Interviewer: The target is SlyD, an FKBP-type peptidyl-prolyl cis-trans isomerase from Prevotellaceae: MDKNTHKLIVVSYELYSVENGEEIFVEKTDEQKPLQFYTGCDMALPAFEKAVKELNTDSEFDFNLSPEEAYGEFNPESVLDLDKTIFSHQGVFDEANVFVDAMLPLQNEKGDRFIGRVLEISDDKVKIDLNHPMAGKTLHFKGRIMENREATEEEVNDFLESMRSHHCGGGCHGGCGGGDSQGNCGCGNNDEGCGCGSGCHS

The starting nanobody, numbered sequentially like the target, is: EVQLVESGGGVVQPGGSLRLSCVASRIILGLDSMAWYRQTPGNQRDWLATIDFRDIIDYADSVKGRFTVSRDNAKNTVYLQMNSLRPEDTALYYCRDEWWQYWGQGTLVTVSS

Backbone model:
């Protein structure tokens, strides 16, 4: 068995989270744009890849991933109690936008944005959950393998090269923070030759 | 762990266009929210746009109308189409996962005549 062989996997699926013994629909693949990935290239969720990579084309699948296999455990330290005045304008609480289960954009002093879900609203506090929505949840995947074939070396090499370097059709990066003009490519895909200097990113 | 790889940066003349890509590894992009930022030396990162898991998109005023975010969940990829580029758009461009707070290494865009 050749472990160095990469496969192209093309799948369609429906995804449910399992909560309190009930399945809640989360998402499904677009019928015209199924999920596709190369095995062994760190593209898909690792446990998902493991579950599907040996299934033949046209096989159906129906499996669960535990929180540990998926998005991890719920982290209580990512739940914040924020002052209700943060969500008030001139002393008036923003009831229209701030309600239980609302997904709120938040921003820190550095300008970094976060998304939080409102868990509770009390007299003076709003409890906000910054966990990924799937943290602590079992994920139930149901779907079908549309294609499972060996990938050509060219396909995988082209994919890996595009991940590690800019090419002239896609641009040249100076993403190493120190990309230099010596030997680096003209990275506009519309007007320069190609070739990257040192400092390709992965 | 989540890994983000930006590409598509380069040198372009004012008025030109570039399309940046961000490939996300080890997540299901359809469950996530992704953002684009840029940074010039010595300055904080500036938020440019966010596309959430519902395909709701929000843009910073400085790029609204010139930049467009999209995503292809089938390829775990988010795009930033940049049109009508100006010299002040010269920066290192990053994608970011808004829940895991991971950053890519960045892709450099230089707009010069």
């Amino acid at each position: 068995m050749d472990k160095n062989t990469h496969k192209l996997i093309v799948v369609s699926y429906e995804l449910y989270s399992v909560e309190n013994g009930e399945e809640i629909f989360v998402e499904k693949t677009d019928e015209q744009k199924p999920l596709q990935f190369y095995t062994g290239c760190d593209m898909a969720l690792p446990a998902f890849e493991k579950a599907v990579k040996e299934l033949n084309t046209d096989s159906e699948f129906d499996f669960n991933l535990s929180p540990e296999e998926a998005y991890g455990e719920f982290n209580p330290e990512s739940v914040l109690d924020l002052d209700k005045t943060i969500f008030s304008h001139q002393g008036v609480f923003d009831e229209a936008n701030v309600f239980v289960d609302a997904m709120l954009p938040l921003q820190n002093e550095k300008g970094d944005r976060f998304i939080g879900r409102v868990l509770e609203i009390s007299d003076d506090k709003v409890k906000i959950d910054l966990n990924h929505p799937m943290a602590g949840k079992t994920l139930h995947f149901k779907g079908r393998i549309m294609e499972n074939r060996e990938a050509t070396e060219e396909e995988v090499n082209d994919f890996l090269e595009s991940m590690r370097s800019h090419h002239c059709g896609g641009g040249c990066h100076g993403g190493c923070g120190g990309g230099d003009s010596q030997g680096n490519c003209g990275c506009g895909n519309n007007d320069e030759g190609c070739g990257c200097g040192s400092g390709c990113h992965s | 762990e989540v890994q983000l790889v930006e590409s598509g940066g380069g040198v372009v003349q004012p008025g030109g266009s570039l399309r940046l890509s961000c490939v996300a590894s080890r997540i299901i992009l359809g469950l996530d929210s992704m953002a684009w930022y840029r940074q010039t030396p010595g300055n904080q990162r500036d938020w440019l746009a966010t596309i959430d898991f519902r395909d709701i998109i929000d843009y910073a005023d400085s790029v609204k109308g010139r930049f467009t975010v999209s995503r292809d969940n089938a390829k775990n990829t988010v795009y930033l189409q940049m049109n009508s580029l100006r010299p002040e758009d010269t920066a290192l461009y990053y994608c970011r996962d808004e829940w895991w707070q991971y950053w890519g290494q960045g892709t450099l865009v230089t707009v010069s005549s």

Designer: All structures and outcomes here are computed predictions, unconfirmed by experiment.

Interviewer: The first candidate makes Leu31→Val and Arg54→Tyr in the binder. Leu31, in CDR1, touches the target's Leu15, Val26 and Tyr71, and its backbone hydrogen-bonds to His132. Arg54, in CDR2, has no steady partner. What happens?

Designer: The calculation disfavors the pair. No reliable binding arrangement emerges, so contacts cannot show which replacement is responsible.

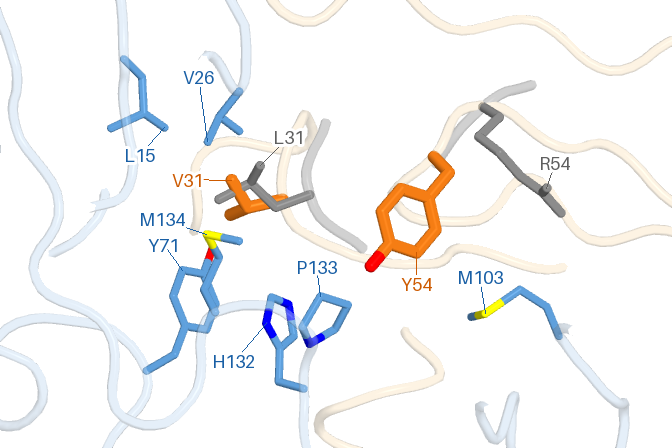
Leu31→Val and Arg54→Tyr, with old side chains gray, new ones orange, and target residues including Tyr71, Met103 and His132 blue. Throughout, dashed lines are the polar contacts of just the one model drawn; some don't hold up in repeat predictions, and the text doesn't count them.

Interviewer: What about Arg54→Tyr with Glu98→Leu? Glu98, in CDR3, only grazes the target's Arg113, Phe114 and Ile115.

Designer: This is a poorer predicted binder than the start, and its placement is uncertain. Suspicion falls on the shared Tyr54, though it has not been changed alone.

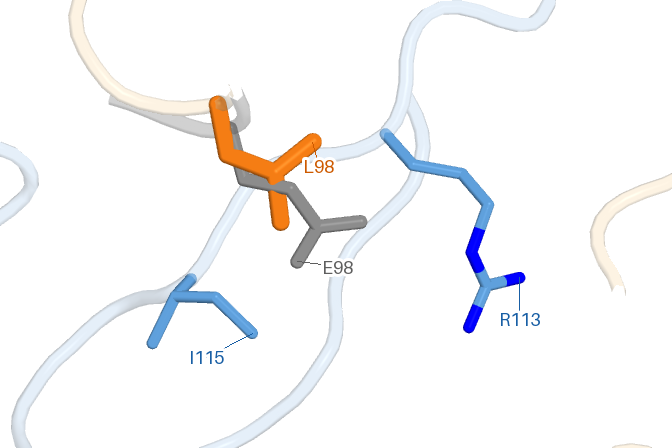
Glu98→Leu with target Arg113 and Ile115.

Interviewer: And Arg54→Tyr with Ile28→His? Ile28, in CDR1, rests against the target's Phe141, and its backbone hydrogen-bonds to Tyr71.

Designer: The predicted effect is negative, again with no dependable complex. Tyrosine at 54 looks increasingly like the problem, for reasons the contacts do not reveal.

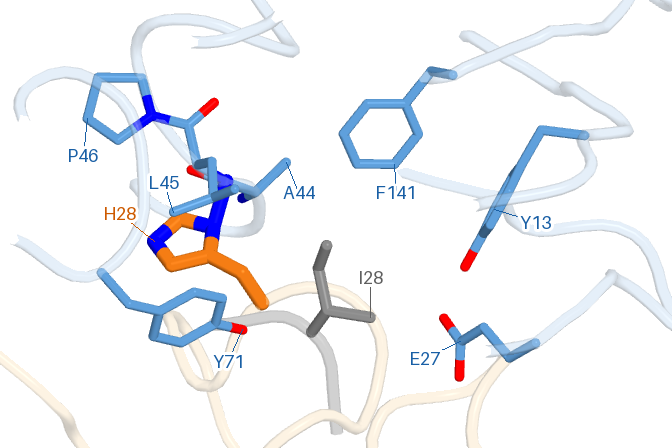
Ile28→His with target Tyr13, Tyr71 and Phe141.

Interviewer: Suppose Ile28→His comes instead with Asp52→Thr, at a CDR2 position with no lasting target contact.

Designer: The predicted effect is about neutral, so the start remains the running best. His28 hydrogen-bonds to the target's Tyr13 and Leu45 backbone, nestles against Ala44, Leu45, Phe48 and Phe141, and keeps the backbone bond to Tyr71. Thr52 finds no partner.

The binder shifts, bringing its Phe53 to target Pro133 and its Asn76 to the target's Met43 backbone. However, its Tyr37 and Asp58 release target Arg113, and its Trp100 leaves target His132. The gains and losses may cancel.

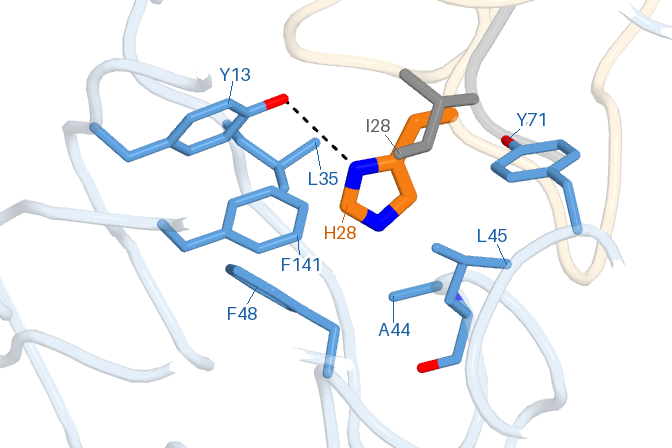
Ile28→His with target Tyr13, Leu45, Phe48 and Phe141.

Interviewer: Next come Arg96→Gln and Trp99→Leu in CDR3. Arg96 hydrogen-bonds to the target's Arg113 backbone. Trp99 lies against target Met103, Ile115, His132 and Pro133, and bonds to the Ile115 backbone.

Designer: By the model, this candidate is less likely to bind, and its position is unresolved. Shortening the arginine or removing the aromatic ring could each be costly.

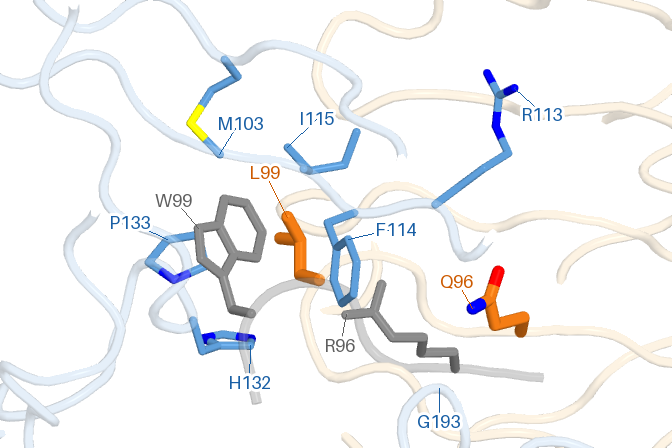
Arg96→Gln and Trp99→Leu with target Arg113, Ile115, His132 and Pro133.

Interviewer: How do Trp99→Phe and Trp100→Phe fare? Trp100, also in CDR3, touches the target's Tyr71 and His132.

Designer: They are favored by the calculation, and both enter the running best. Phe99 keeps target Ile115, His132 and Pro133, giving up Met103 and the hydrogen bond, while Phe100 keeps Tyr71 and His132. The binder resettles, with its Phe53 on target Pro133 and its Arg54 on target Met103. Smaller rings may preserve aromatic packing while letting CDR2 approach, but neither replacement can be credited alone.

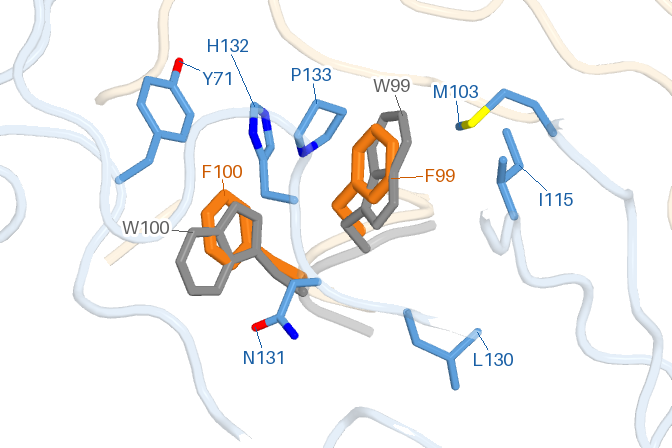
Trp99→Phe and Trp100→Phe with target Tyr71, Ile115, His132 and Pro133.

Interviewer: From there, consider Arg54→Asp and Gln101→Ser. Arg54 now touches target Met103, and Gln101, in CDR3, lies against target Phe114.

Designer: That is computed to be strongly unfavorable, with no trustworthy arrangement. Both side chains get shorter and may no longer reach their nonpolar partners, and position 54 also reverses charge.

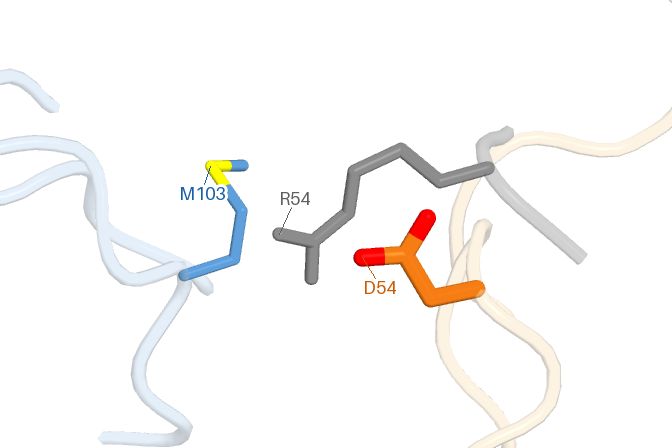
Arg54→Asp with target Met103.

Interviewer: What of Leu31→Asn and Arg96→Gly? Leu31 now touches target Leu15, Glu27 and Tyr71 and keeps its backbone bond to His132. Arg96 still bonds to the target's Arg113 backbone.

Designer: This is a much poorer predicted binder, which the model cannot place securely. Asparagine puts a polar amide on a largely nonpolar patch, and glycine removes a hydrogen-bonding side chain. Either might explain it.

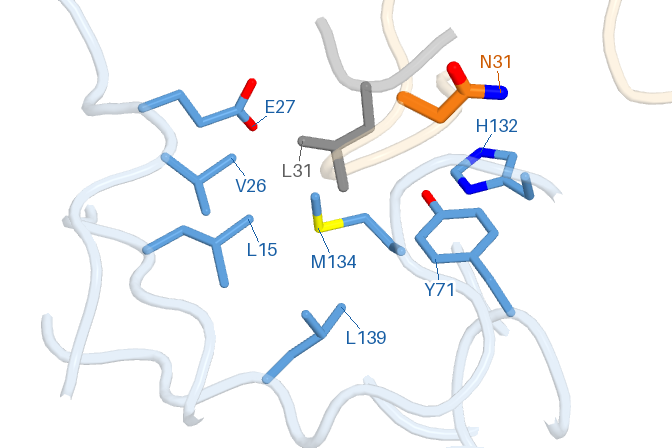
Leu31→Asn with target Leu15, Glu27, Tyr71 and His132.

Interviewer: Another candidate changes the same leucine, pairing Leu31→His with Asp32→Lys. Asp32, in CDR1, just brushes target His132.

Designer: The predicted effect is strongly negative, and the new contacts are unreliable. A polar ring may fit poorly at 31, or the neighboring charge reversal may disturb the loop.

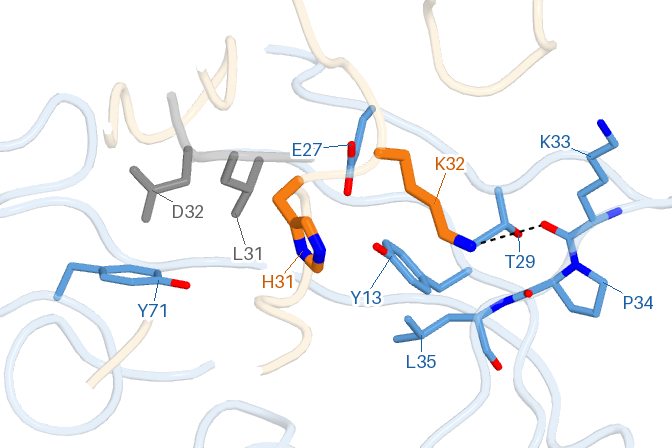
Leu31→His and Asp32→Lys with target Glu27, Lys33 and Tyr71.

Interviewer: And Ile28→Met with Leu31→Lys, changing the residues that lie against target Phe141 and Leu15, respectively?

Designer: The calculation heavily disfavors them and settles on no clear complex. Burying lysine's charge is plausibly costly, in keeping with the other polar replacements at 31, though methionine may contribute.

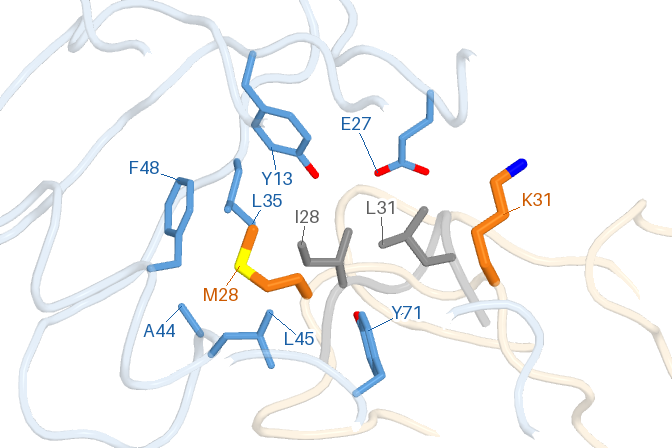
Ile28→Met and Leu31→Lys with target Tyr13, Glu27, Phe48 and Tyr71.

Interviewer: What if Ile28→His is combined with Glu98→Leu? Ile28 still contacts target Tyr71 and Phe141, and Glu98 now rests on target Ile115.

Designer: This is a better predicted binder, and it becomes the running best. His28 again fills the target pocket, hydrogen-bonding to Tyr13 and the Leu45 backbone. Leu98 lies against target Arg113 and Ile115.

As the binder shifts, its Ser25 and Ile27 settle against target Asp42 and Tyr71. Its Arg96 trades the target's Arg113 backbone for a salt bridge with Asp112, and its Asp58 loses the bridge to target Arg113. Histidine probably satisfies polar groups in an otherwise greasy pocket, while leucine suits a nonpolar surface. Both appeared in disfavored candidates alongside Tyr54, so a poor pair need not condemn each member.

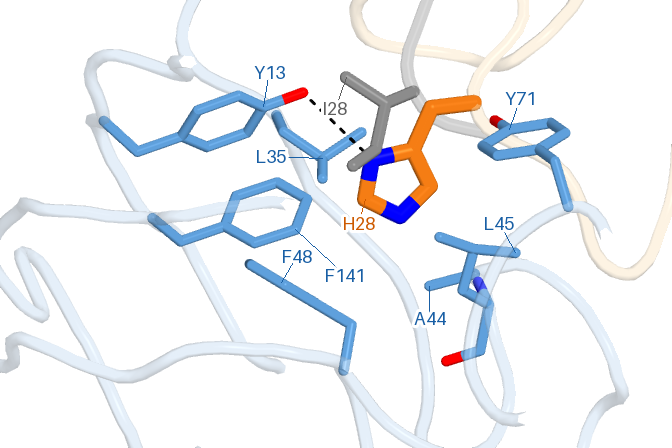
Ile28→His with target Tyr13, Ala44, Leu45, Phe48 and Phe141.

Interviewer: On this background, how do Leu31→Val and Arg54→Tyr do? Leu31 still contacts target Leu15, Glu27, Tyr71 and His132, and Arg54 touches target Met103.

Designer: The candidate is far less likely to bind, by the model, and has no well-defined placement. Every candidate carrying Tyr54 has been disfavored, which leaves valine's own effect open.

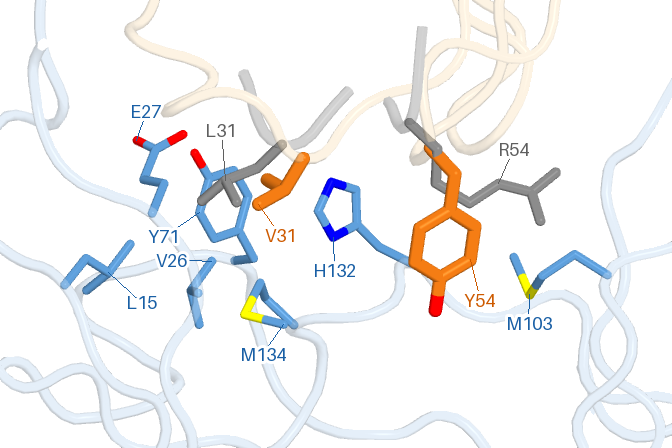
Leu31→Val and Arg54→Tyr with target Leu15, Tyr71, Met103 and His132.

Interviewer: Take Phe53→Trp with the reversal Leu98→Glu. Phe53, in CDR2, sits on target Met103 and Pro133, and Leu98 on target Arg113 and Ile115.

Designer: These are computed to be highly unfavorable. Trp53 keeps the same partners, but Glu98 retains only target Ile115. The binder moves, and its framework picks up target Ser165 and His167. Meanwhile its His28 loses the bond to target Leu45, its Arg54 leaves target Met103, and its Arg96 loses the bridge to target Asp112. That supports leucine at 98, although the bulkier Trp53 could also drive the shift.

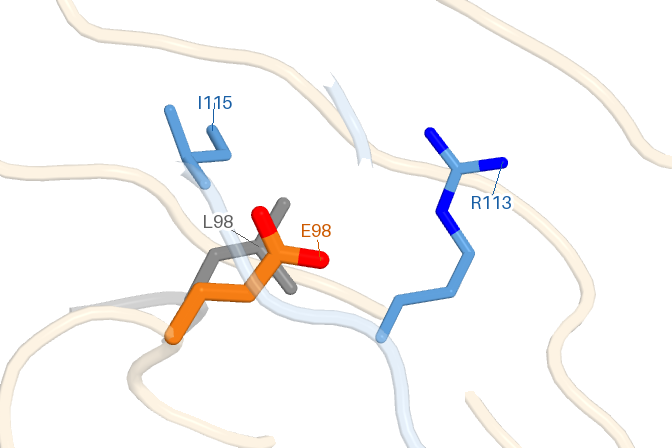
Leu98→Glu with target Arg113 and Ile115.

Interviewer: What about His28→Ser and Gln101→Gly? His28 occupies the pocket by target Tyr13. Gln101 touches target Phe114 and now also bonds to the Arg113 backbone.

Designer: They are sharply disfavored by the calculation, with no credible complex to inspect. Serine is probably too small to span the pocket, and glycine has no side chain to offer target Phe114.

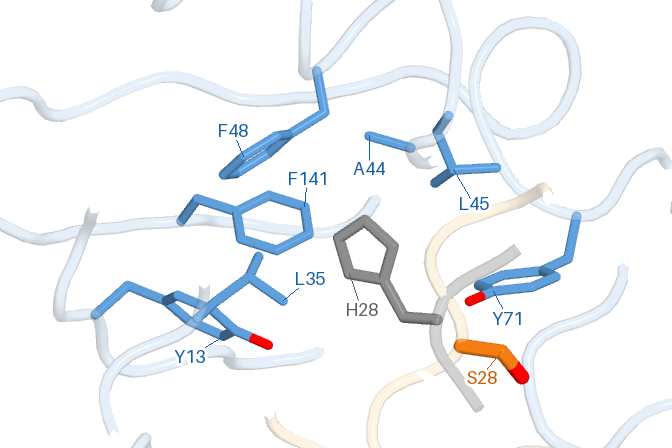
His28→Ser with target Tyr13, Leu45, Phe48 and Phe141.

Interviewer: And Gln101→Ser at that same spot, together with Phe99→Ile? Phe99 lies on target Ile115, His132 and Pro133.

Designer: The result is a far poorer predicted binder with an uncertain position. Like leucine earlier, isoleucine may be no substitute for a flat ring at 99, but Ser101 has also appeared in a disfavored pair.

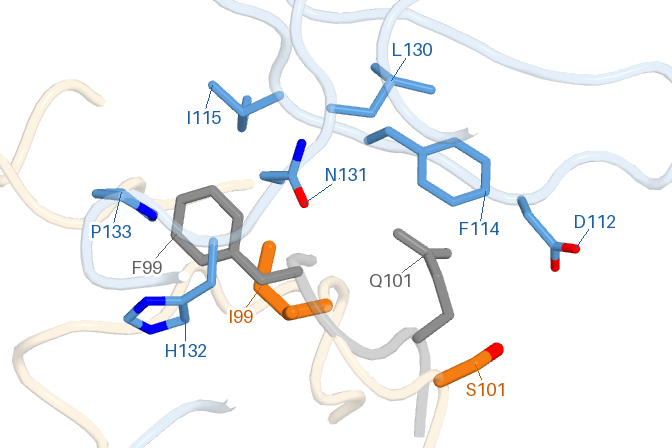
Phe99→Ile and Gln101→Ser with target Phe114, Ile115, His132 and Pro133.

Interviewer: Now Leu31→Val comes with Asp52→Thr and Arg54→His. Leu31 contacts target Leu15, Glu27, Tyr71 and His132. Asp52 skims target Ile115, and Arg54 rests on target Met103.

Designer: The predicted effect is positive, and all three join the running best. Val31 leaves target Leu15 and Glu27 and sits against Tyr71, His132 and Met134, keeping its backbone bond. Thr52 still only skims target Ile115, and His54 has no steady partner. The binder's His28 gains packing against target Tyr13, while its Phe53 leaves target Met103.

A compact nonpolar residue at 31 may seat CDR1 more snugly, though the three changes cannot be separated. Valine is evidently tolerated here, which again points to Tyr54 in the earlier pairs.

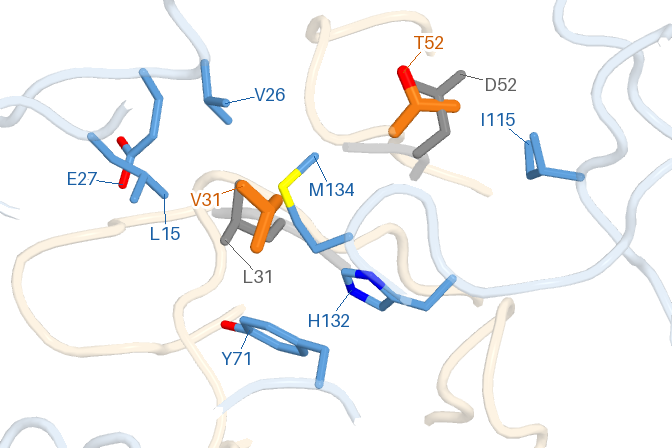
Leu31→Val and Asp52→Thr with target Tyr71, Ile115, His132 and Met134.

Interviewer: How about Ile27→Val and Gln101→Phe? Ile27, in CDR1, touches target Tyr71, and Gln101 still engages target Arg113 and Phe114.

Designer: By the model, binding becomes much less likely, and no firm arrangement appears. Phenylalanine cannot make glutamine's side-chain hydrogen bond, and valine may fall short of target Tyr71.

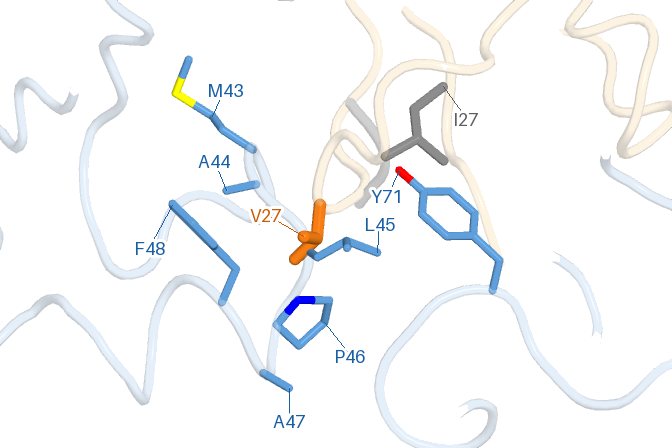
Ile27→Val laid onto the earlier design's pose, with target Met43, Pro46 and Tyr71.

Interviewer: And Arg26→Tyr with Arg96→Tyr? Arg26, in CDR1, forms a salt bridge with target Asp42, touches Pro46, and pairs its backbone with those of Asp42 and Met43. Arg96 bridges to target Asp112.

Designer: This is computed to be very unfavorable, with no dependable placement. Neutral tyrosines cannot keep either salt bridge, which is a likely cause, though their separate importance is unknown.

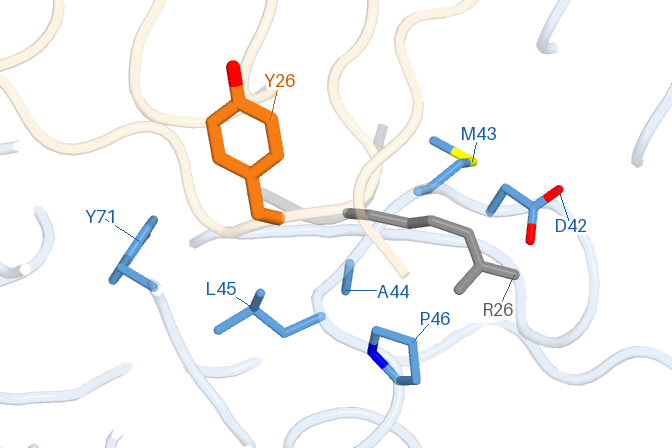
Arg26→Tyr with target Asp42, Met43 and Pro46.

Interviewer: Which design is best overall?

Designer: The one carrying Ile28→His, Leu31→Val, Asp52→Thr, Arg54→His, Glu98→Leu, Trp99→Phe and Trp100→Phe. It is a far better predicted binder than the start, with a confidently modelled interface: EVQLVESGGGVVQPGGSLRLSCVASRIHLGVDSMAWYRQTPGNQRDWLATITFHDIIDYADSVKGRFTVSRDNAKNTVYLQMNSLRPEDTALYYCRDLFFQYWGQGTLVTVSS

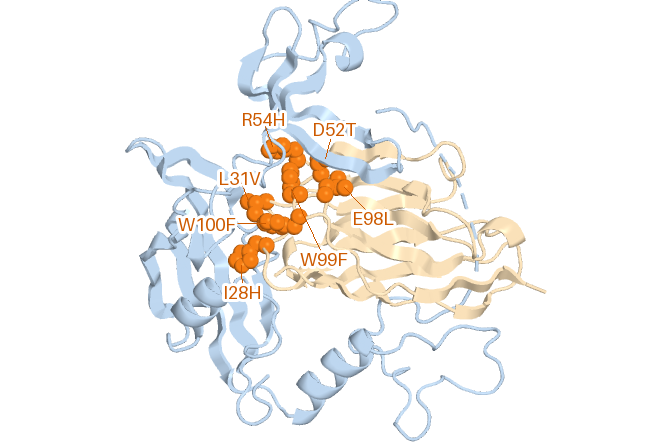
The whole final complex, with the target pale blue, the binder pale orange, and side chains that differ from the start as orange spheres.

Interviewer: What does this target want from a binder?

Designer: The predictions favor an interface carried by CDR1 and CDR3, though each preference is inferred from combined replacements. In CDR1, they favor arginine at 26 for target Asp42 and isoleucine at 27 for target Tyr71. Histidine at 28 both fills the pocket by target Tyr13 and hydrogen-bonds within it, and a compact nonpolar residue suits 31.

In CDR3, they favor arginine at 96 for target Asp112, leucine at 98 against target Ile115, phenylalanines at 99 and 100 around target His132, and glutamine at 101 beside target Arg113 and Phe114. The binder's Phe53 adds support on target Pro133, as do its framework Tyr37 and Trp47 on target Arg113.

The predictions argue against polar or charged residues at 31, tyrosine or aspartate at 54, nonaromatic residues at 99, and combinations that give up the binder's Arg26, Arg96 or Gln101.